# Editing a minibinder against an Actinopolyspora DUF4097 protein

The starting design is a 65-residue minibinder that lies edge to edge with a strand of its target, a DUF4097 domain-containing protein from Actinopolyspora mortivallis. All structures and outcomes described here are computed predictions, untested by experiment.

Target sequence: MCDRSGAVLLDLRLAAGSVEVTVEDREHAEAVLRLRVPEPPAQSVGVRQVVADTVTSTVVVNGRVVSGGGATVARGRGEVVATARLPRDSSLASETISAWVTARGPLERAEITTVSGDVDVHQAQRVELISTSGDALLVEADDVVATTVSGDLRIDHTRTAWVTSGSGNVWLLAHAPHQPATVWARTVSGDIRVLATETTGPLDCRVGSVSGDVRERV

Starting design: MELVYEKKLVRPNSVRESKVYKLDNGRYLFASVFKYKGEVFQLEIEEEFEVDSLEEAKELVRERD

Folding the sequences together gives this model.
């Protein structure tokens, strides 16, 4: 086996649609993007529709733009369905408006910014998340920095978390077997619940809310 | 359906083929496939859009130059 990794940083920037990333035992990363106009529920014959929607998709790999720019779609709202298969130790960055992002398998880093798209990250060493109203589930995320306005955040297993939210609820489980864990979380009105597993080492837990409920069970 | 326009652009690491078909309903189908092969990354982008006129379809082709 060659000792050189084909790991990449894949940055997918799109407005609407979906992003599905899977980490696999492979040497080279690959992605397929399908740009589509979804079928409308009603016919618009006889209605003046002069507003052109732009379907944008930008693909950046290791800081180099591979495909950029928008596509103008004159009818309906365009979506991008993106699927990617990445080598181990790869990282994902994604910037969306409403696209749903799912990442499976162990990423080195996931950096996701969205307005209203939901985010599912199954396993990552580091997660950085910025959301306005999109909800996020981070199943196993060792080091998390997250900010939401009203989106809810659930982190099933984390060692270190720094979380800020306006009205979104925050649930997390500190899990650092026989190692220190750190949780810092603040909300304005969102509820906060922090738990720790029995095997977690010393926990530095600093959580607070202006008007939300806060529960710590360490 | 009938192919009425096409363009193929070949670059060192990529190929784009764009095709325009006239449909039985009088509309046009724009179909484009972009394939990129780099040292560590392969990418395919597929597009399909129906438009009302051949000029709209040709504009979609030109936007991808």

The binder's fourth strand pairs with the target through backbone hydrogen bonds, running from binder Val40, in the preceding loop, to Glu46, and from target Ala29 to Leu35. Binder Phe41, Leu43, Ile45 and Phe49 rest on mostly hydrophobic target side chains, while binder Glu46 forms a salt bridge with target Arg34.

Each candidate edits the template, meaning the best design so far, and is compared with it.

## The binder's sheet and helix

The first candidate is Tyr36Asn + Arg64Asn. Tyr36, on the binder's third strand, packs on target Val66, and Arg64, in the helix, has no steady target contact. On this prediction, the pair would make binding much weaker. No reliable bound pose emerges. Losing the aromatic ring may matter, as may asparagine's poor fit in a helix, but the effects cannot be separated.

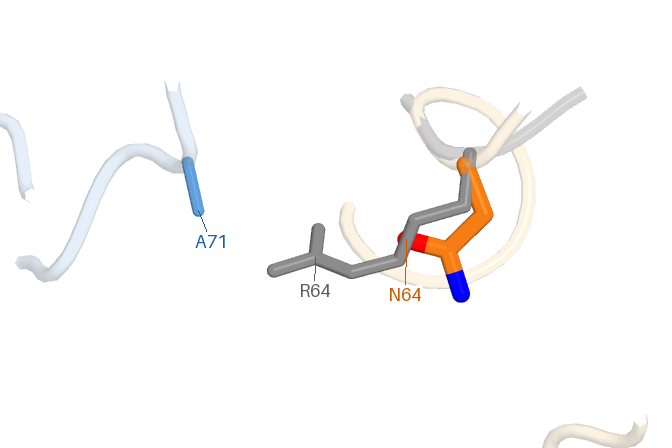
Arg64Asn near target Ala71, overlaid on the template's pose, with the old side chain gray, the new one orange and target residues blue. The close-ups each come from a single predicted structure, whose polar contacts are dashed; the description keeps to bonds found in a majority of the models.

Leu43Phe + Glu44Gln alters neighbors on the pairing strand. Leu43 packs on target Ala31 and Val59, while Glu44 makes backbone hydrogen bonds with target Ala31 and Leu33. My guess from the model is that the pair greatly weakens binding. The binder's placement becomes uncertain. Phenylalanine may be too bulky here, though the glutamine could also contribute.

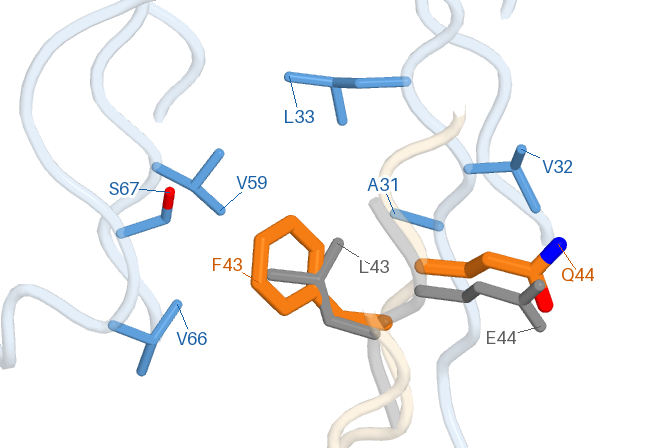
Leu43Phe + Glu44Gln with target Ala31, Val32, Leu33, Val59, Val66 and Ser67.

Glu63Ile + Arg64Gln replaces two charged helix residues, neither in steady contact with the target. According to the structural model, it sharply decreases binding. No convincing complex forms, and the old contacts do not explain why.

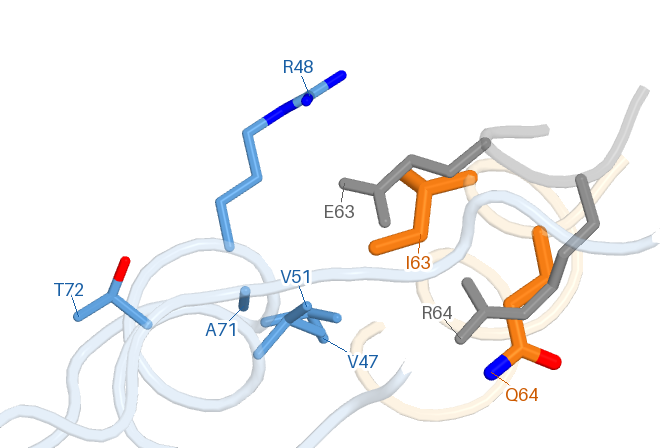
Glu63Ile + Arg64Gln with target Val47, Arg48, Val51, Ala71 and Thr72.

Leu43Gln + Phe49Tyr returns to the strand, where Leu43 meets target Ala31 and Val59, and Phe49 covers target Leu35, Arg36 and Val37. The prediction is that these edits would make binding far weaker. The pose is again unreliable. Both put polar groups against hydrophobic surface, so either could be responsible.

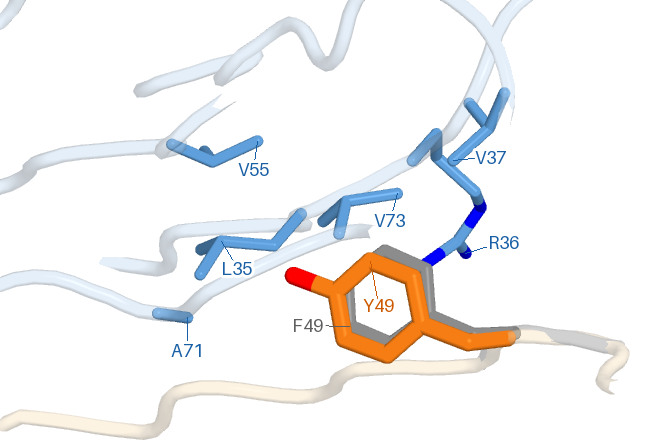
Phe49Tyr, overlaid on the template's pose, with target Leu35, Arg36, Val37, Val55, Ala71 and Val73.

Glu46Gln removes the charge from a strand residue that pairs with target Leu33 and Leu35, and both packs on and forms a salt bridge with target Arg34. My guess is that it leaves predicted binding about unchanged. Gln46 keeps the pairing and packing and makes a hydrogen bond to Arg34, which suggests that the charge is dispensable. The starting design remains the template.

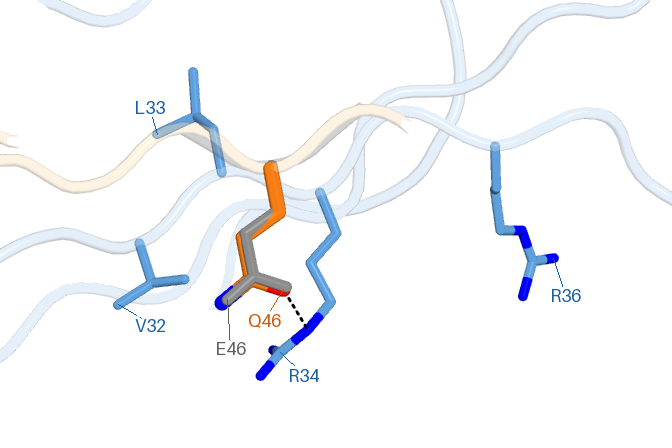
Glu46Gln with target Val32, Leu33, Arg34 and Arg36.

Phe41Trp enlarges a strand residue nestled among target Leu10, Ala29, Ala31, Val59 and Val61. According to the model, it greatly decreases binding. No trustworthy pose remains. Tryptophan is also aromatic, but its larger ring system probably cannot fit there while the strands stay paired.

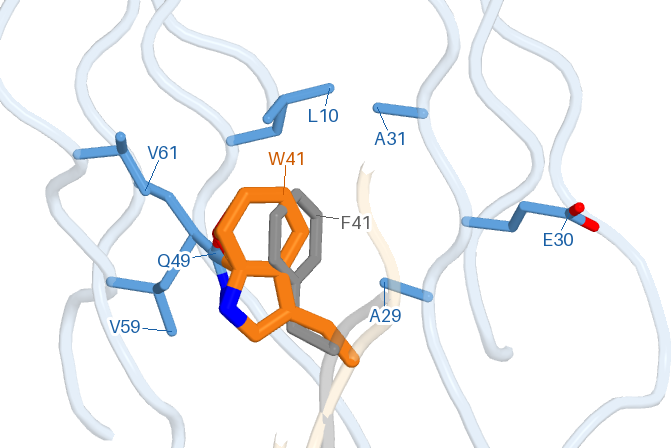
Phe41Trp with target Leu10, Ala29, Glu30, Ala31, Gln49, Val59 and Val61.

## Along the paired strands

Glu44Arg reverses the charge of a residue that meets target Ala31 and Leu33 through its backbone. On this prediction, it would make binding stronger. Arg44 keeps those hydrogen bonds and adds no contact, while binder Phe49 loses its packing on target Arg36, so the contacts do not explain the gain. A positive charge may relieve repulsion along the binder's glutamate-rich strand. This candidate becomes the template.

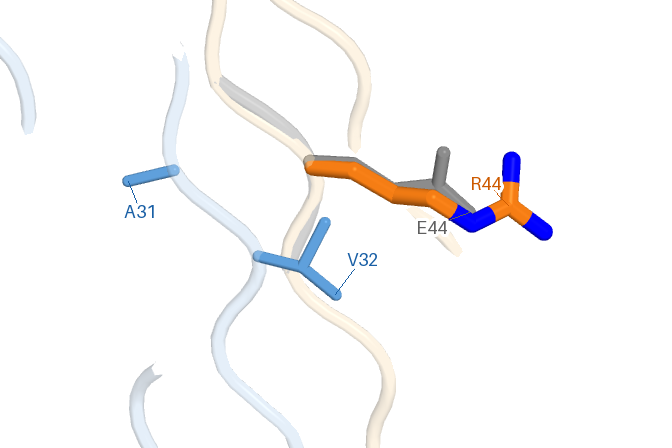
Glu44Arg with target Ala31 and Val32.

Leu43Gln now comes alone, replacing the leucine that lies on target Ala31 and Val59. My reading of the prediction is that it severely weakens binding. The model cannot place the binder with confidence. A polar amide against these hydrophobic residues probably gives up water without finding a partner, and this edit may have been enough to undermine the earlier pair with Phe49Tyr.

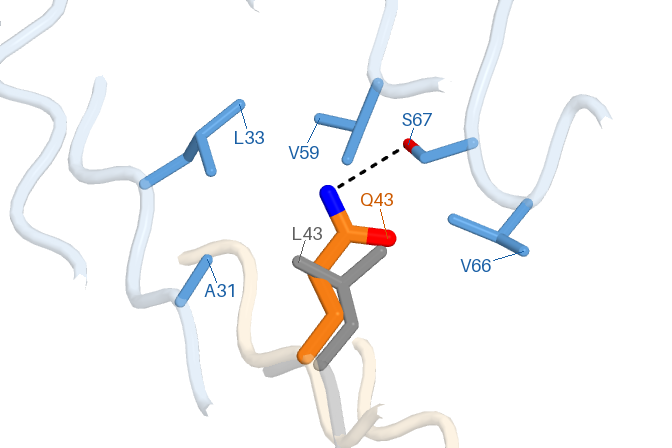
Leu43Gln with target Ala31, Leu33, Val59, Val66 and Ser67.

Val40Asn + Ile45Val changes a loop residue and a strand residue. Val40 packs on target Val8 and pairs with the backbone of target Ala29, and Ile45 packs on target Leu33. According to the structural model, the combination increases binding. Asn40 keeps the backbone bond and trades the Val8 contact for a hydrogen bond to target His28. Val45 stays on Leu33, and binder Glu48 gains a backbone bond with target Leu35. The extended pairing may explain the gain, but neither edit can be credited alone. Both enter the template.

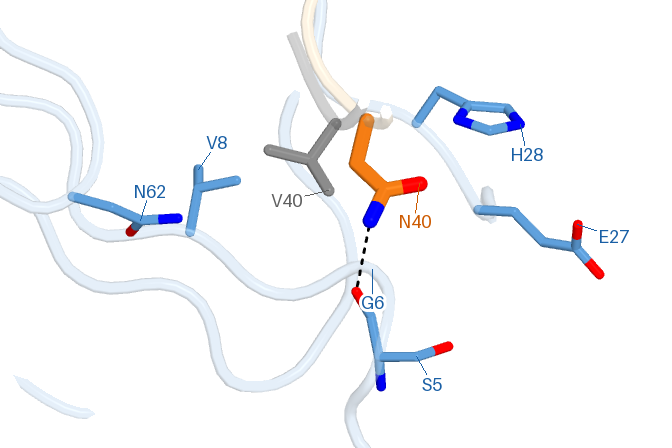
Val40Asn with target Ser5, Gly6, Val8, Glu27, His28 and Asn62.

## The flanking loops and the end of the helix

Glu39Asp shortens a loop residue that only grazes target His28 in the template. On this prediction, binding would be essentially no different. Asp39 has the same charge and the same marginal contact, so there is probably little to gain or lose. Glu39 stays.

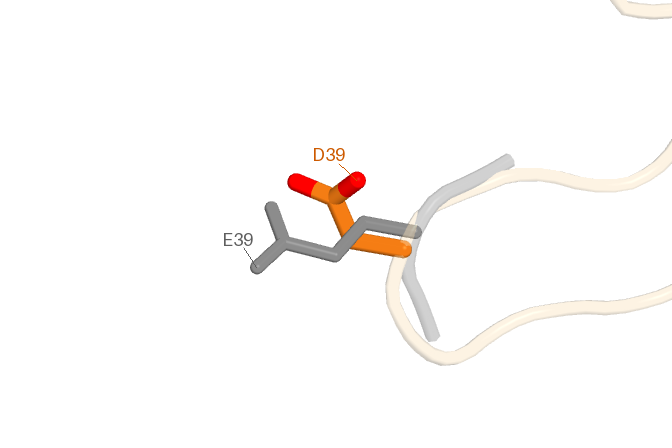
Glu39Asp, with no target residue close enough to be drawn.

Asp52Trp puts a large aromatic side chain in the loop between the binder's pairing strand and helix, where aspartate has no steady target contact. My guess, based on the model, is that it strengthens binding. Trp52 hydrogen-bonds to the backbone of target Pro41 and packs on target Ala42, Gln43 and Ser44. Elsewhere, binder Val45 gains packing on target Leu35, binder Glu50 reaches target Pro40, and binder Glu56 hydrogen-bonds to target Ser44. The indole offers both a broad surface and a hydrogen-bond donor, and it appears to anchor this target loop. The template takes up Trp52.

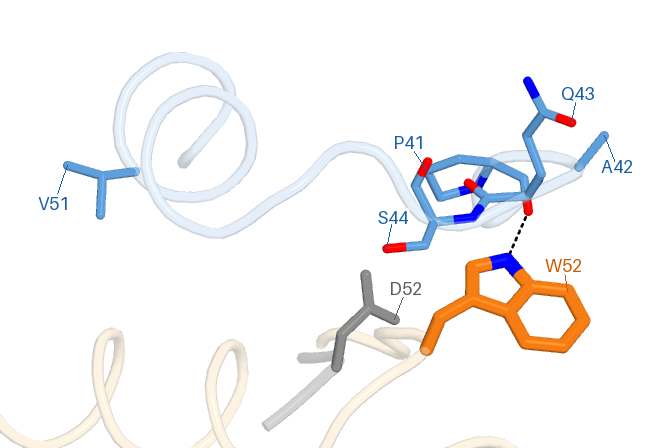
Asp52Trp with target Pro41, Ala42, Gln43, Ser44 and Val51.

Arg64Thr replaces a helix residue that now just brushes target Thr54. According to the structural model, it decreases binding. Thr64 has no steady contact, binder Val45 loses target Leu35, and binder Phe49 loses target Arg36, a contact it had regained. Arginine may support the helix or the binder's charge balance, which would also fit the poor predictions for the pairs containing Arg64Asn and Arg64Gln. Arg64 is kept.

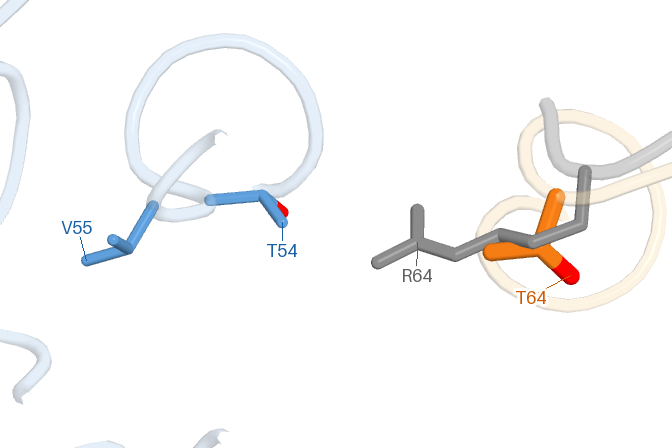
Arg64Thr with target Thr54 and Val55.

Glu39Met makes the loop residue that skims target His28 hydrophobic. The prediction is that it would make little difference to binding. Met39 stays just as peripheral, apparently finding no surface to pack against, and the edit is not carried forward.

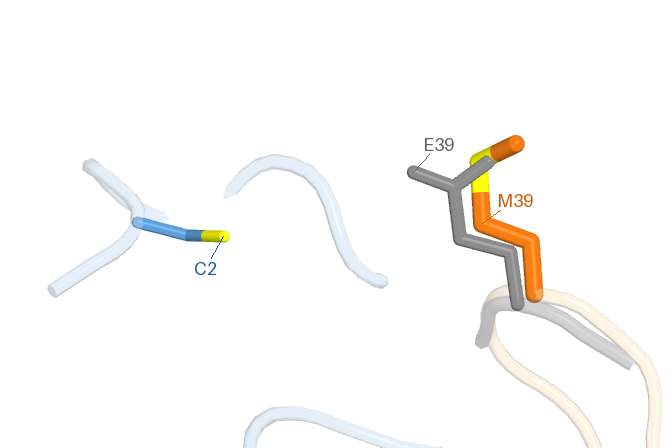
Glu39Met with target Cys2.

## Side chains across the strand and helix

Phe41Leu + Phe49Tyr edits both ends of the pairing strand. Phe41 sits among target Leu10, Ala29, Ala31, Val59 and Val61, while Phe49 now spans target Leu35, Arg36, Val37, Thr54 and Val55. My guess is that the pair leaves modelled binding about where it was. Leu41 retains only Ala29 and Val61, Tyr49 retains Leu35, Val37 and Thr54, and binder Asn40 picks up target Val8. Enough hydrophobic packing seems to survive, and this pair suggests that position 41 accepts a smaller side chain more readily than a larger one. The template keeps both phenylalanines.

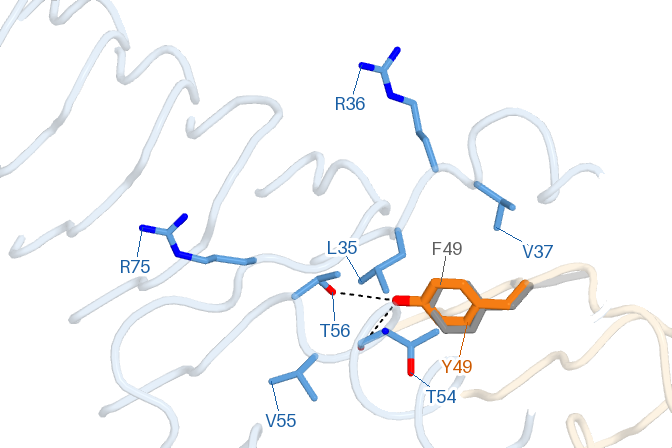
Phe49Tyr with target Leu35, Arg36, Val37, Thr54, Val55, Thr56 and Arg75.

Glu46Tyr puts a ring in place of the glutamate that pairs with target Leu33 and Leu35 and forms the salt bridge with target Arg34. According to the model, binding is largely unaffected. Tyr46 preserves the backbone bonds and packs on target Val32 and Arg34, while binder Asn40 gains packing on target His28. As with glutamine, the salt bridge appears replaceable, perhaps here by the ring's packing. Glu46 stays.

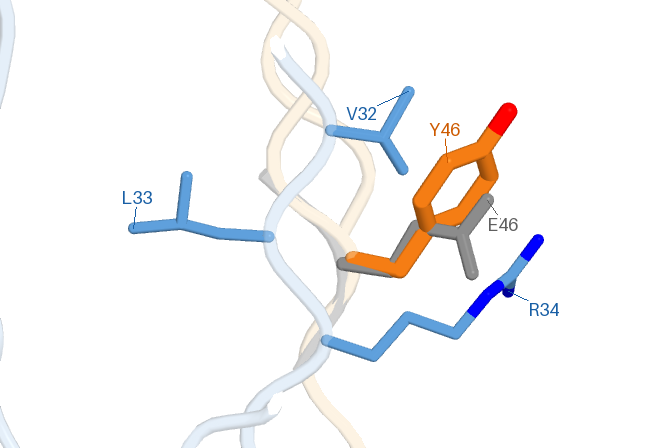
Glu46Tyr with target Val32, Leu33 and Arg34.

Leu60Ile reshapes a helix residue that packs on target Val50 and Thr54. On this prediction, binding would be about the same. Ile60 keeps only Thr54, but binder Glu59 gains target Val51, and binder Arg64 packs on and hydrogen-bonds to Thr54. Meanwhile, binder Val45, Phe49 and Glu56 lose contacts with target Leu35, Arg36 and Gly46, respectively. The gains and losses seem to cancel, and Leu60 remains.

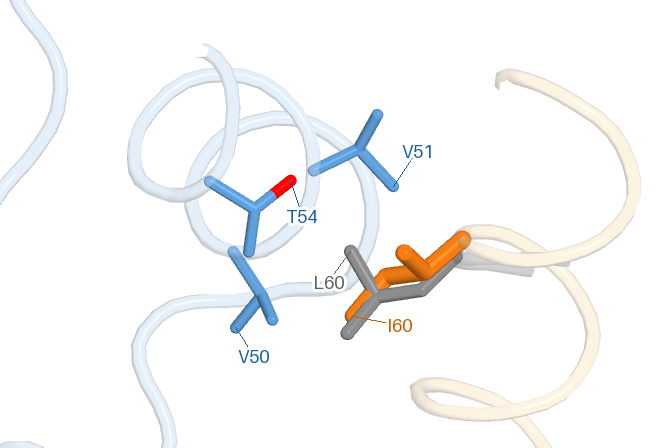
Leu60Ile with target Val50, Val51 and Thr54.

Leu43Arg + Glu56Gln combines strand and helix edits. Leu43 rests on target Ala31 and Val59. Glu56 hydrogen-bonds to target Ser44 and the backbone of target Gly46, and packs on target Gly46, Val47 and Val50. My guess from the prediction is that the pair drastically weakens binding. No dependable pose is found. Burying a charge at position 43 is the likelier cause, given the result for glutamine there, but Glu56Gln is not tried alone.

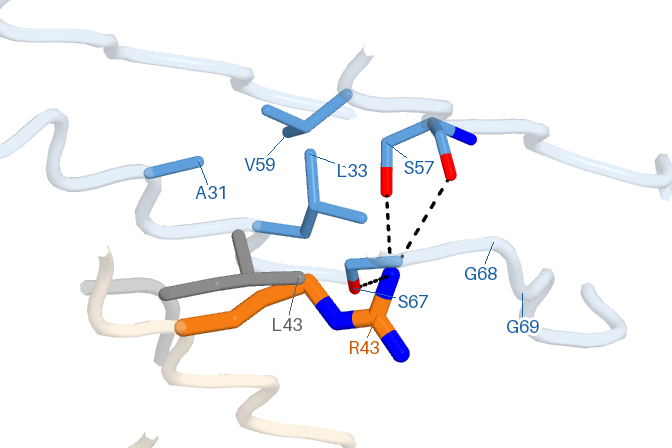
Leu43Arg with target Ala31, Leu33, Ser57, Val59, Ser67, Gly68 and Gly69.

Glu55Asp shortens a helix residue in only faint contact with target Val47. According to the structural model, it leaves binding more or less unaffected. Asp55 is equally marginal and equally charged, which probably accounts for the result. The template is unchanged.

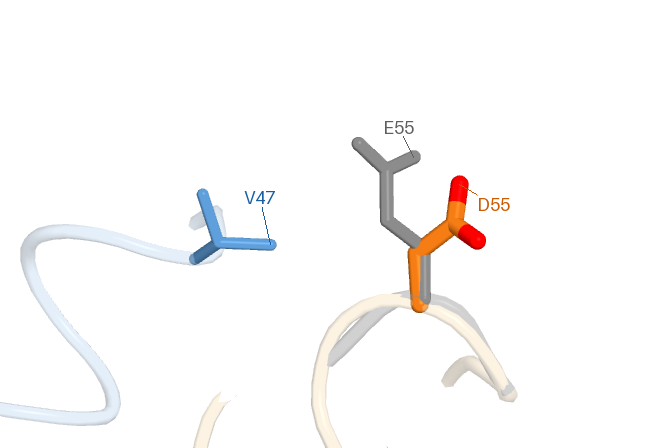
Glu55Asp with target Val47.

## The whole interface

The best design carries Val40Asn + Glu44Arg + Ile45Val + Asp52Trp. It has a confidently modelled interface and is predicted to bind far better than the starting design.

Final design: MELVYEKKLVRPNSVRESKVYKLDNGRYLFASVFKYKGENFQLRVEEEFEVWSLEEAKELVRERD

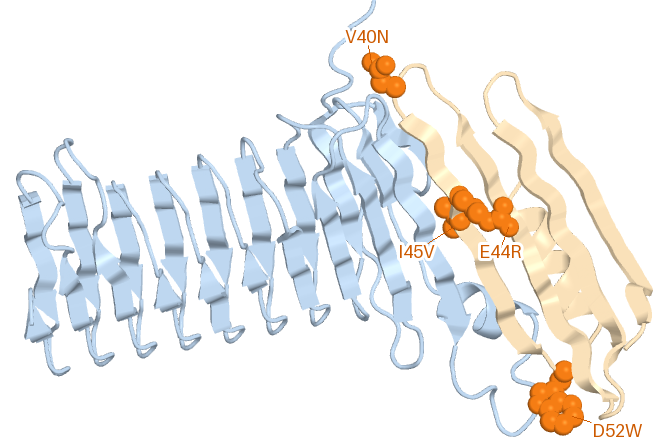
The final complex, with the target pale blue, the binder pale orange and the side chains that differ from the start shown as orange spheres.

The predictions favor a binder strand that pairs with target Ala29 through Leu35 and carries well-sized hydrophobic side chains. Position 43 is best left as leucine, since every candidate that changes it loses its pose. Position 41 suits phenylalanine, and position 49 an aromatic ring, with leucine and tyrosine respectively tolerated together. Arginine is favored over glutamate at 44. Asn40 and Val45 are favored as a pair, although in the final model Asn40 packs on target Gly6 and no longer hydrogen-bonds to target His28.

Beyond the strand, the predictions favor tryptophan at 52 against the target loop from Pro41 to Ser44. Binder Glu56, Glu59, Leu60 and Glu63 extend the interface onto the target helix bearing Val47, Val50 and Val51. Positions 39, 46, 55 and 60 tolerate the replacements tried without clear benefit. The changes to avoid, on these predictions, are tryptophan at 41, a polar or charged side chain at 43 and probably a bulkier one, and the loss of Arg64, despite how little it touches the target.